Interviewer: A lone tyrosine sits among acidic side chains on the helical face this nanobody covers. The target is a magnesium transporter MgtE intracellular domain-containing protein, possibly just one domain of it.

Target sequence: MSGRYGNGSDPLAAISTSPEVLATLRLHLRTIEQSADTLQVHLASERAQGFVEALEVLKVLKPAELESLYLIMDDAAQARVTALLL

Starting nanobody: QVQLVESGGGLVRPGGSLRLSCAASGSIVSNMMMGWYRQAPGKQRELVARIFSTGLTSYADSVKGRFTISRDNAKNAVYLQMNSLKPEDTAVYYCNARSLRDALGEYWGQGTQVTVSS

Predicted complex (target, then binder):
């Protein structure tokens, strides 16, 4: 199993956008999930937030999709922080 | 489950400042994405500011540079410092908490009125 979306549960499944934007979103998510310490989680989260804010400014996604993306990124960040502290 | 109670709203002149508080009870919100939303009469509710569980923040363009969201995890609270207030900031302000890890997923406060008028 390759993690969060390899077993039929893809957090990005409801996001309708180009393959390039989806690939970039997945890269940001993977970077958060693989962070080595809490500083790197913070930095990866800031970069992911910047990308989602750009999608919002460019009106690439519906407001509900943007809200879901922010929540998905924050959940991944919190999960990684918890894992690093155990 | 989480209960959210907003306070700090009121009447202020243009250019003034207010600090909104959102006290959370029933559960710890430090692992939740928190936000302030507002709704003016006849308008849709809109995001004002978010604070993520990591401490990162995000703001609506209309409030950037004037409003600051913060959290105090020891007090289980979230704040919105509003400076340089304008009449268009007049609205009911709502606190929101969200988490993918909570079965209910989303909580709203009852709102606090902010009125900016000369």
């Amino acid at each position: 199993m390759s993690g969060r979306y390899g077993n039929g549960s893809d957090p990005l499944a409801a996001i309708s956008t180009s393959p390039e934007v989806l690939a970039t979103l997945r890269l940001h998510l993977r970077t958060i999930e693989q962070s080595a310490d809490t500083l790197q989680v913070h930095l990866a989260s800031e970069r992911a937030q910047g990308f989602v804010e750009a999608l919002e400014v460019l009106k690439v996604l519906k407001p509900a999709e943007l809200e879901s993306l922010y929540l998905i990124m924050d959940d991944a960040a919190q999960a990684r922080v918890t894992a690093l502290l155990l | 489950q989480v209960q959210l109670v907003e306070s700090g709203g009121g009447l202020v002149r243009p250019g003034g400042s207010l600090r909104l508080s959102c006290a959370a009870s029933g559960s710890i919100v430090s692992n939740m994405m928190m936000g302030w939303y507002r709704q003016a009469p006849g308008k849709q509710r809109e995001l004002v500011a978010r604070i993520f569980s990591t401490g990162l923040t995000s703001y609506a363009d209309s409030v950037k540079g004037r409003f600051t969201i913060s959290r105090d995890n020891a007090k289980n609270a979230v704040y919105l410092q509003m400076n340089s207030l304008k009449p268009e900031d007049t609205a009911v302000y709502y606190c929101n908490a969200r988490s993918l890890r909570d079965a209910l997923g989303e909580y709203w406060g009852q709102g606090t009125q902010v009125t900016v008028s000369s």

How should I read your answers?

Designer: All structures and binding effects here come from prediction, with no laboratory measurement behind them. Numbering runs sequentially along each chain, without an antibody scheme. Each step mutates the binder and is compared with the parent sequence, the best design so far.

Interviewer: Take Ser58 to Arg in CDR2. The serine hydrogen-bonds to the target's Glu53. I'm curious whether the predicted hold becomes firmer.

Designer: Yes, much firmer, and this becomes the parent sequence. Arg58 forms salt bridges with the target's Glu53 and Glu56 and hydrogen-bonds to its tyrosine, Tyr70. A long, positive side chain seems to suit this acidic patch, outweighing lost hydrogen bonds from the binder's Tyr37 and Thr57.

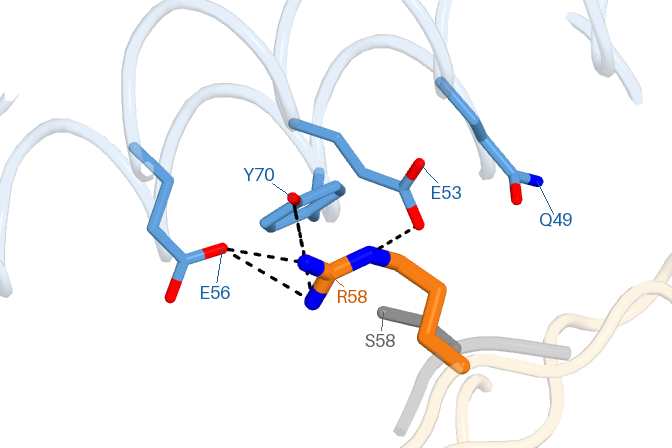
Ser58 to Arg near target Glu53, Glu56 and Tyr70, with the old side chain gray, the new one orange and target residues blue. These views use one predicted model apiece and draw its polar contacts as dashes; a bond that most other predictions lack is treated as absent in the text.

Interviewer: Met33 to Asn in CDR1 comes with Ser53 to Arg in CDR2. The methionine rests on the target's Tyr70 and Leu71, and the serine hydrogen-bonds to its Asp74. Weaker or stronger in the prediction?

Designer: Far weaker, with no reliable placement for the binder. Lost hydrophobic contact or crowding by arginine could each be responsible.

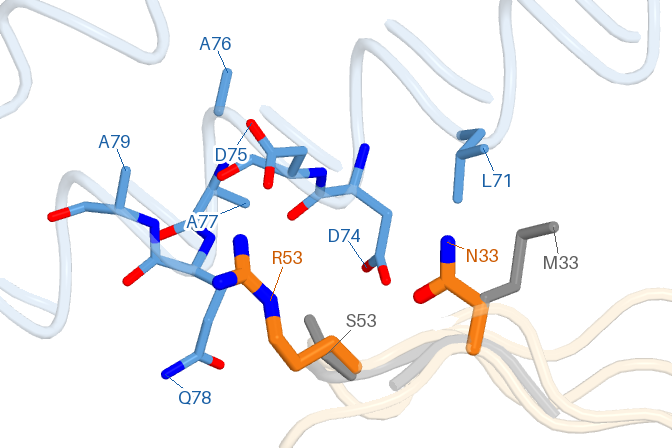
Met33 to Asn and Ser53 to Arg, overlaid on the parent's pose near target Leu71, Asp74 and Gln78.

Interviewer: Rate Ser53 to Ile with Leu56 to Phe. The serine bonds to target Asp74, while the leucine, also in CDR2, lies against target Ser45, Glu46 and Gln49.

Designer: Very harmful to predicted binding, and no convincing complex emerges. Isoleucine removes a hydroxyl and phenylalanine adds bulk, but I can't separate their effects.

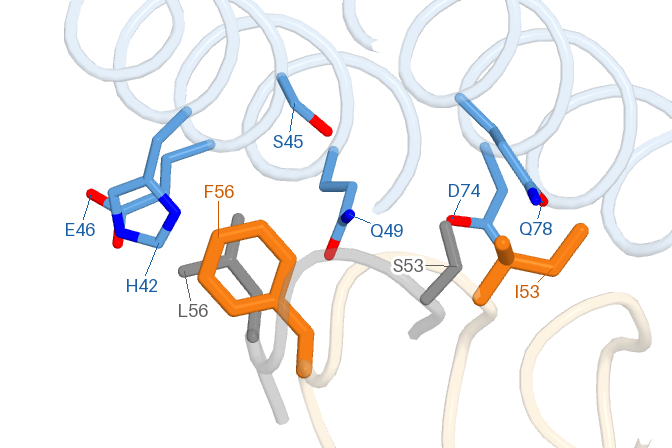
Ser53 to Ile and Leu56 to Phe near target Glu46, Gln49 and Asp74.

Interviewer: Give a verdict on Ser53 to Phe with Arg58 to Asn, replacing the partners of target Asp74 and of target Glu53 and Glu56. Tighter, looser or the same?

Designer: Much looser, the prediction says, with the pose unresolved. Asparagine cannot make salt bridges and phenylalanine has no hydroxyl, so both are suspects.

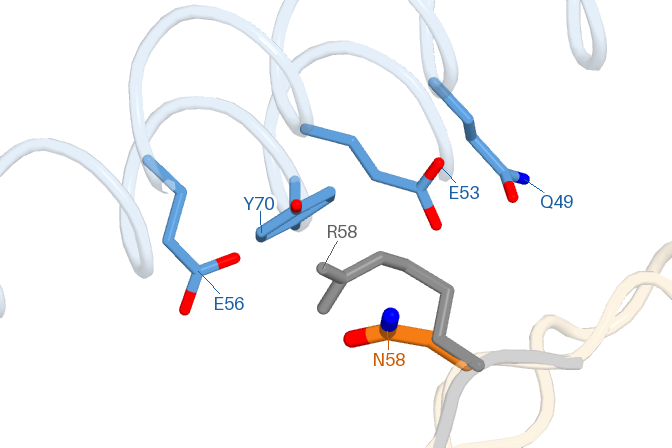
Arg58 to Asn, overlaid on the parent's pose near target Glu53, Glu56 and Tyr70.

Interviewer: Does Ser53 to Val alone, at the hydrogen bond to target Asp74, give a firmer modelled hold?

Designer: No, a far less firm one, without a trustworthy pose. Valine is only modestly larger, which suggests the missing hydroxyl matters.

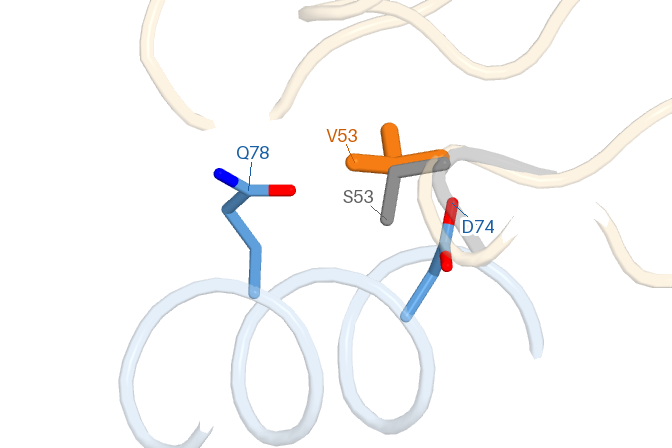
Ser53 to Val beside target Asp74 and Gln78.

Interviewer: And Ser53 to Asn, facing that same target aspartate: weaker or stronger?

Designer: Predicted to be far weaker, and the placement is again uncertain. Asparagine can donate hydrogen bonds, so polarity alone seems insufficient. Its amide may reach too far.

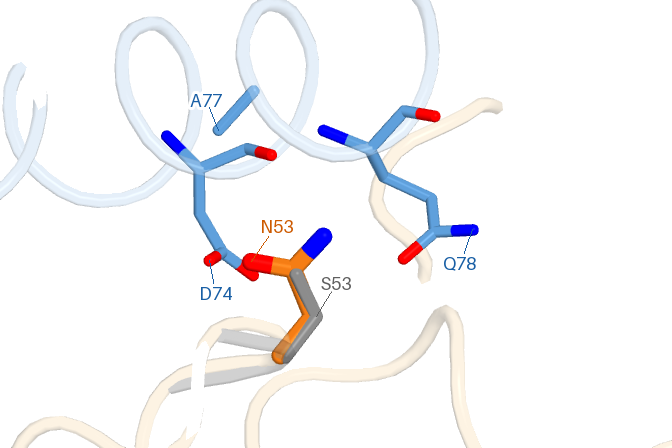
Ser53 to Asn, overlaid on the parent's pose near target Asp74 and Gln78.

Interviewer: How do you rate Leu56 to Ile with Arg58 to Trp? The leucine touches target Ser45, Glu46 and Gln49, and the arginine engages target Glu53, Glu56 and Tyr70.

Designer: Most likely very harmful, as the prediction finds no dependable binding position. Tryptophan gives up the charge, though isoleucine's different branching may contribute too.

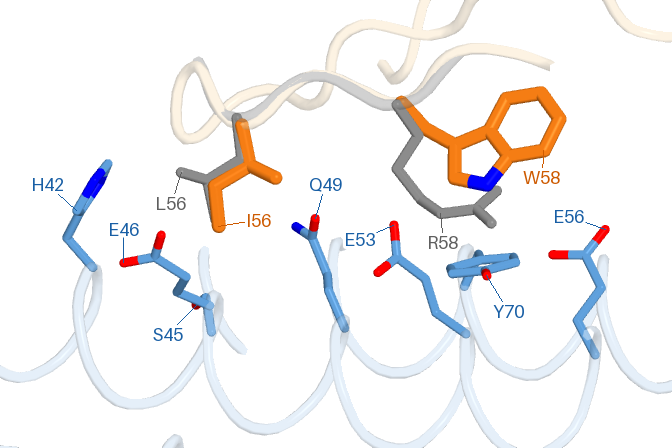
Leu56 to Ile and Arg58 to Trp, overlaid on the parent's pose near target Glu46, Gln49 and Glu53.

Interviewer: Your verdict on Phe52 to Asn in CDR2 with Arg101 to Tyr in CDR3? The ring lies against target Gln49, Tyr70 and Asp74. The arginine pairs with target Asp75 and touches Gln78.

Designer: Far looser in the model, with no clear docking. A broad packing surface and a positive charge disappear together, so either could explain it.

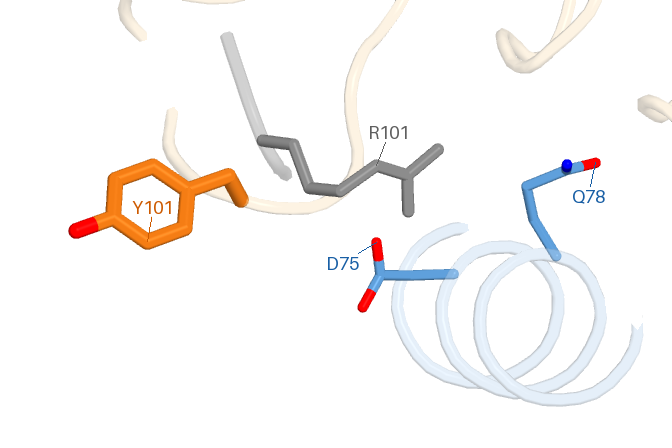
Arg101 to Tyr, overlaid on the parent's pose near target Asp75 and Gln78.

Interviewer: Ser53 to Tyr changes the partner of target Asp74, and Leu100 to Ile changes a CDR3 residue resting on target Leu71, Ile72 and Asp75. Is a firmer hold expected?

Designer: No, a much poorer one is expected, and the arrangement is unresolved. Tyrosine's hydroxyl sits far beyond serine's, a plausible problem, but the isoleucine isn't tested alone.

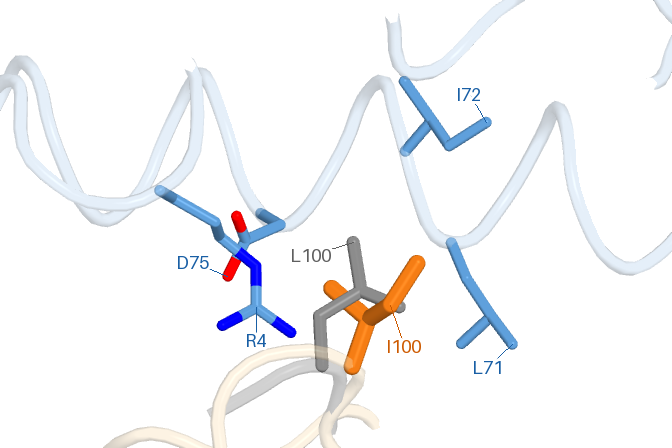
Leu100 to Ile near target Leu71, Ile72 and Asp75.

Interviewer: In CDR3, Arg98 to Trp comes with Arg101 to Asn. These arginines form salt bridges with target Glu67 and Asp75, respectively. Weaker or stronger?

Designer: Far weaker by prediction, with no credible pose. Removing both charges probably leaves the loop poorly matched to an acidic helix.

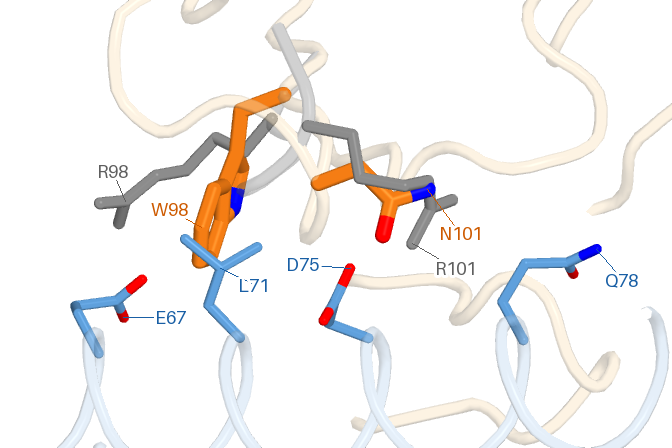
Arg98 to Trp and Arg101 to Asn, overlaid on the parent's pose near target Glu67 and Asp75.

Interviewer: Rate Ser53 to Thr with Leu104 to Pro. The serine bonds to target Asp74, and the CDR3 leucine has no lasting target contact.

Designer: Beneficial to predicted binding, so both mutations enter the parent sequence. Thr53 keeps the side-chain and backbone hydrogen bonds to Asp74 and adds packing against that aspartate and target Gln78, plausibly through its methyl group. Pro104 makes no persistent contact either but might stiffen the loop. Neither can take sole credit.

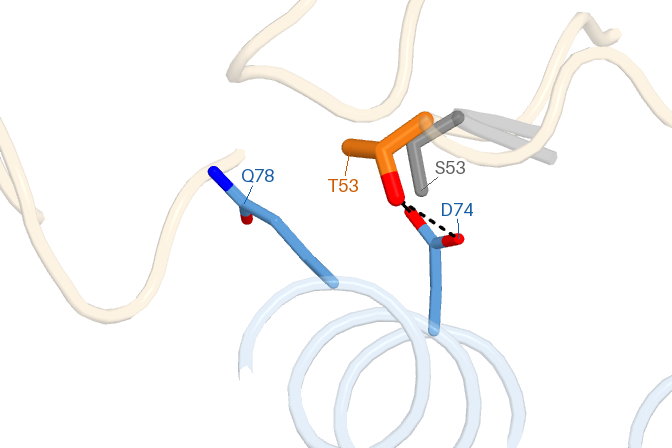
Ser53 to Thr beside target Asp74 and Gln78.

Interviewer: What's the verdict on Arg101 to Gly? The arginine pairs with target Asp75, while sitting near the target's similarly charged Arg4.

Designer: Much looser, as computed. Gly101 has no stable contact, and the binder shifts. The salt bridge and packing apparently outweigh any repulsion from Arg4, though glycine may also make the loop floppier.

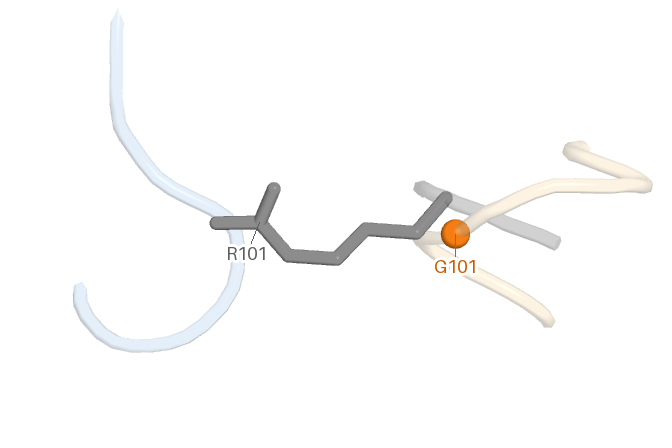
Arg101 to Gly, with the parent overlaid on the variant's pose.

Interviewer: I'd like to know whether Thr53 to Gln with Arg101 to Phe firms up the predicted binding. The old residues engage target Asp74 and Asp75, respectively.

Designer: No, it becomes far less firm, with no reliable orientation. Both aspartates lose their former partners, and I can't apportion the cost.

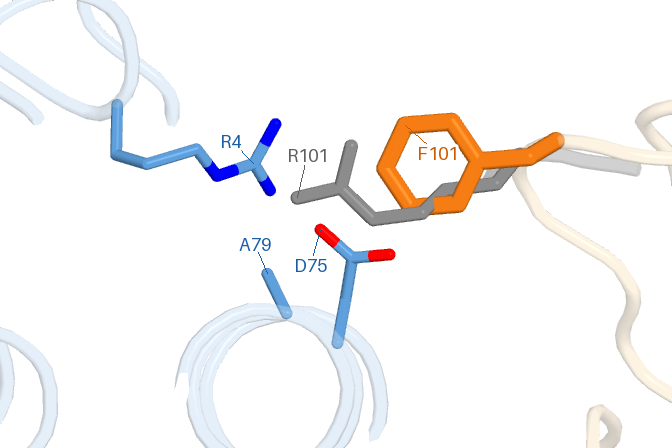
Arg101 to Phe, overlaid on the parent's pose near target Arg4 and Asp75.

Interviewer: Weaker or stronger with Leu100 to Val and Arg101 to Met? The leucine covers target Leu71 and Ile72, and both residues touch target Asp75.

Designer: Much weaker in the prediction, and the binder sits differently. Val100 meets target Ala77 and Val81, while Met101 meets target His42. A shorter hydrophobic side chain and a missing charge may together fail to anchor the loop.

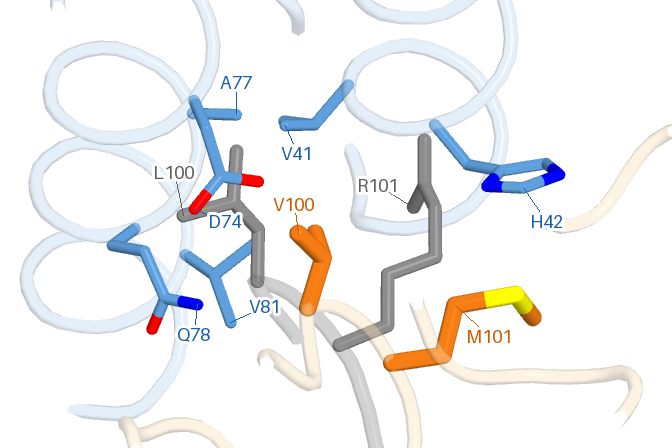
Leu100 to Val and Arg101 to Met near target His42, Ala77 and Val81, with the parent overlaid on the variant's pose.

Interviewer: Rate Phe52 to Asn by itself, replacing the ring against target Gln49, Tyr70 and Asp74.

Designer: Very harmful, the model suggests. Asn52 touches only Asp74. The binder's Leu56 and Thr57 pick up contacts with Gln49, but these apparently cannot replace the ring's packing, including that against Tyr70.

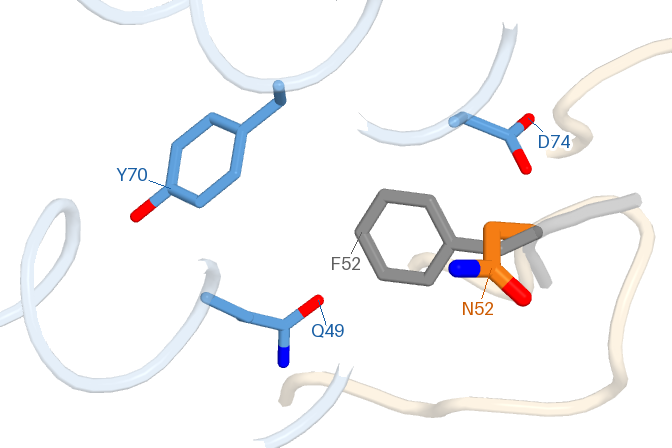
Phe52 to Asn near target Gln49, Tyr70 and Asp74.

Interviewer: Tighter, looser or the same for Thr53 to Asp? The threonine bonds to target Asp74 and leans on target Gln78.

Designer: Far looser by prediction, with no well-defined complex. The mutation probably puts one negative charge against another where a hydrogen-bond donor used to be.

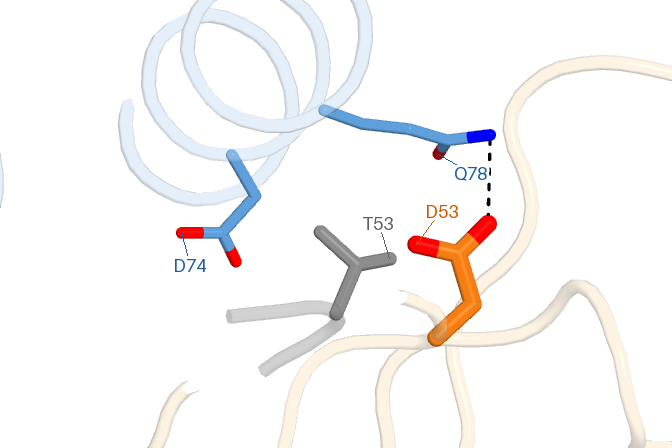
Thr53 to Asp beside target Asp74 and Gln78.

Interviewer: Does Leu56 to Lys with Arg101 to Tyr hold the target more firmly in the model? The leucine lies on target Ser45 and Glu46, and the arginine pairs with target Asp75.

Designer: No, the modelled hold is much poorer and the binder takes another position. Lys56 only grazes target Leu71, and Tyr101 rests on target Pro63. Losing the Asp75 salt bridge fits the other arginine replacements, though lysine may share the blame.

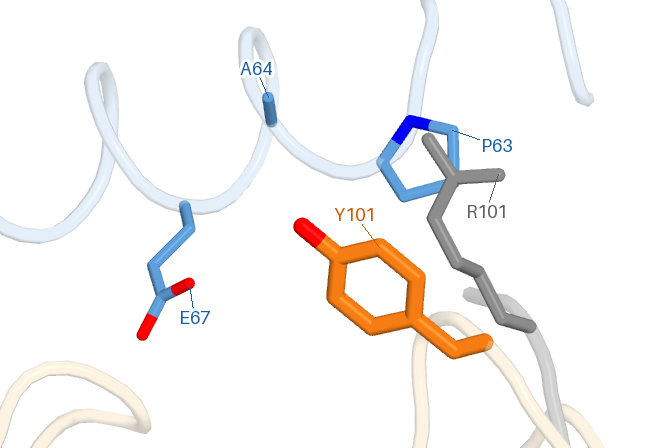
Arg101 to Tyr near target Pro63 and Glu67, with the parent overlaid on the variant's pose.

Interviewer: Leu100 to Tyr changes the side chain on target Leu71, Ile72 and Asp75. Weaker or stronger?

Designer: Weaker, as predicted, though the drop is less severe. Tyr100 touches the same residues, so the contacts don't explain it. Leucine's shape may simply fit better.

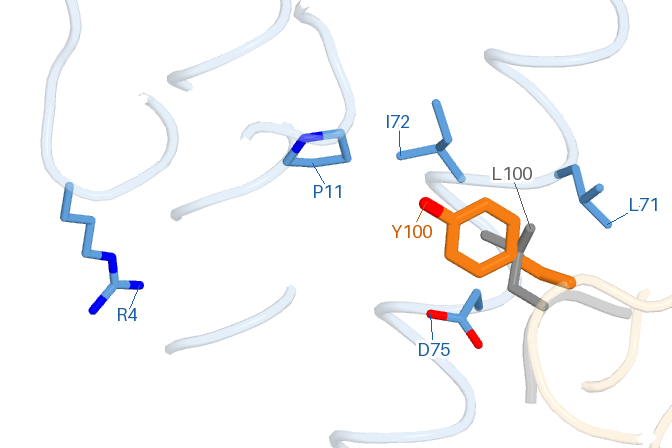
Leu100 to Tyr near target Leu71, Ile72 and Asp75.

Interviewer: Rate Arg50 to Lys in CDR2 with Arg98 to Gln. Both arginines form salt bridges with target Glu67, and Arg98 also touches target Leu71.

Designer: Most likely harmful to binding, going by the prediction. Lys50 keeps its salt bridge, while Gln98 retains only the Leu71 contact. The lost charge is a reasonable explanation, but lysine's effect isn't isolated.

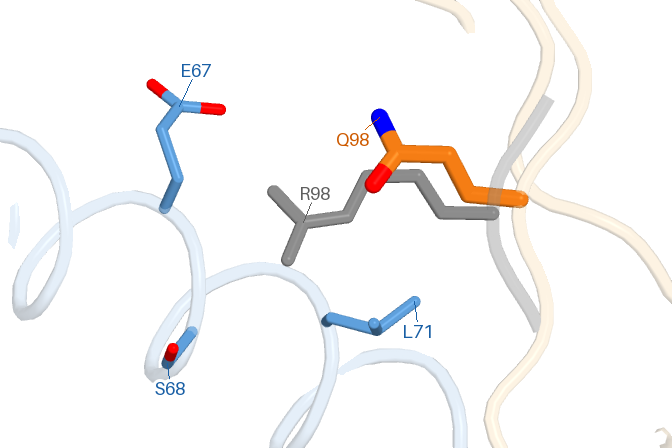
Arg98 to Gln near target Glu67 and Leu71.

Interviewer: Which design comes out best overall?

Designer: The one carrying Ser58 to Arg, Ser53 to Thr and Leu104 to Pro. It is predicted to bind far better than the start, with moderate confidence in its interface.

Its sequence: QVQLVESGGGLVRPGGSLRLSCAASGSIVSNMMMGWYRQAPGKQRELVARIFTTGLTRYADSVKGRFTISRDNAKNAVYLQMNSLKPEDTAVYYCNARSLRDAPGEYWGQGTQVTVSS

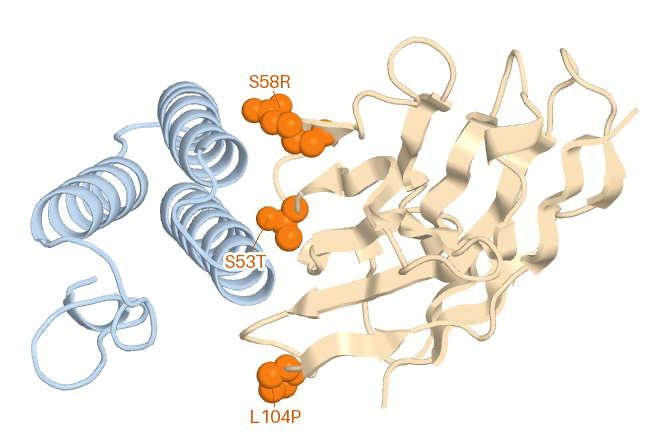
The whole final complex, with the target pale blue, the binder pale orange and side chains that differ from the start as orange spheres.

Interviewer: So what does this target want from a binder?

Designer: The predictions favor positive charges facing its acidic residues: binder Arg58 at Glu53, Arg101 at Asp75, and Arg50 and Arg98 at Glu67. Arg58 also reaches target Glu56 when introduced, though that contact is absent from the final model.

Between those charges, the predictions favor hydrophobic packing, with binder Phe52 on the target's Tyr70 and Leu100 on its Leu71 and Ile72. Binder Met33 and Leu56 also pack against the target, but they change only alongside other mutations, so their needs are less certain.

Binder position 53 appears to need a small side chain with a hydroxyl for target Asp74, either serine or threonine. The predictions argue against bulky, purely hydrophobic, amide or acidic residues there. They also disfavor removing the arginines' charges, trading the ring at binder position 52 for a small polar group, or putting tyrosine at position 100.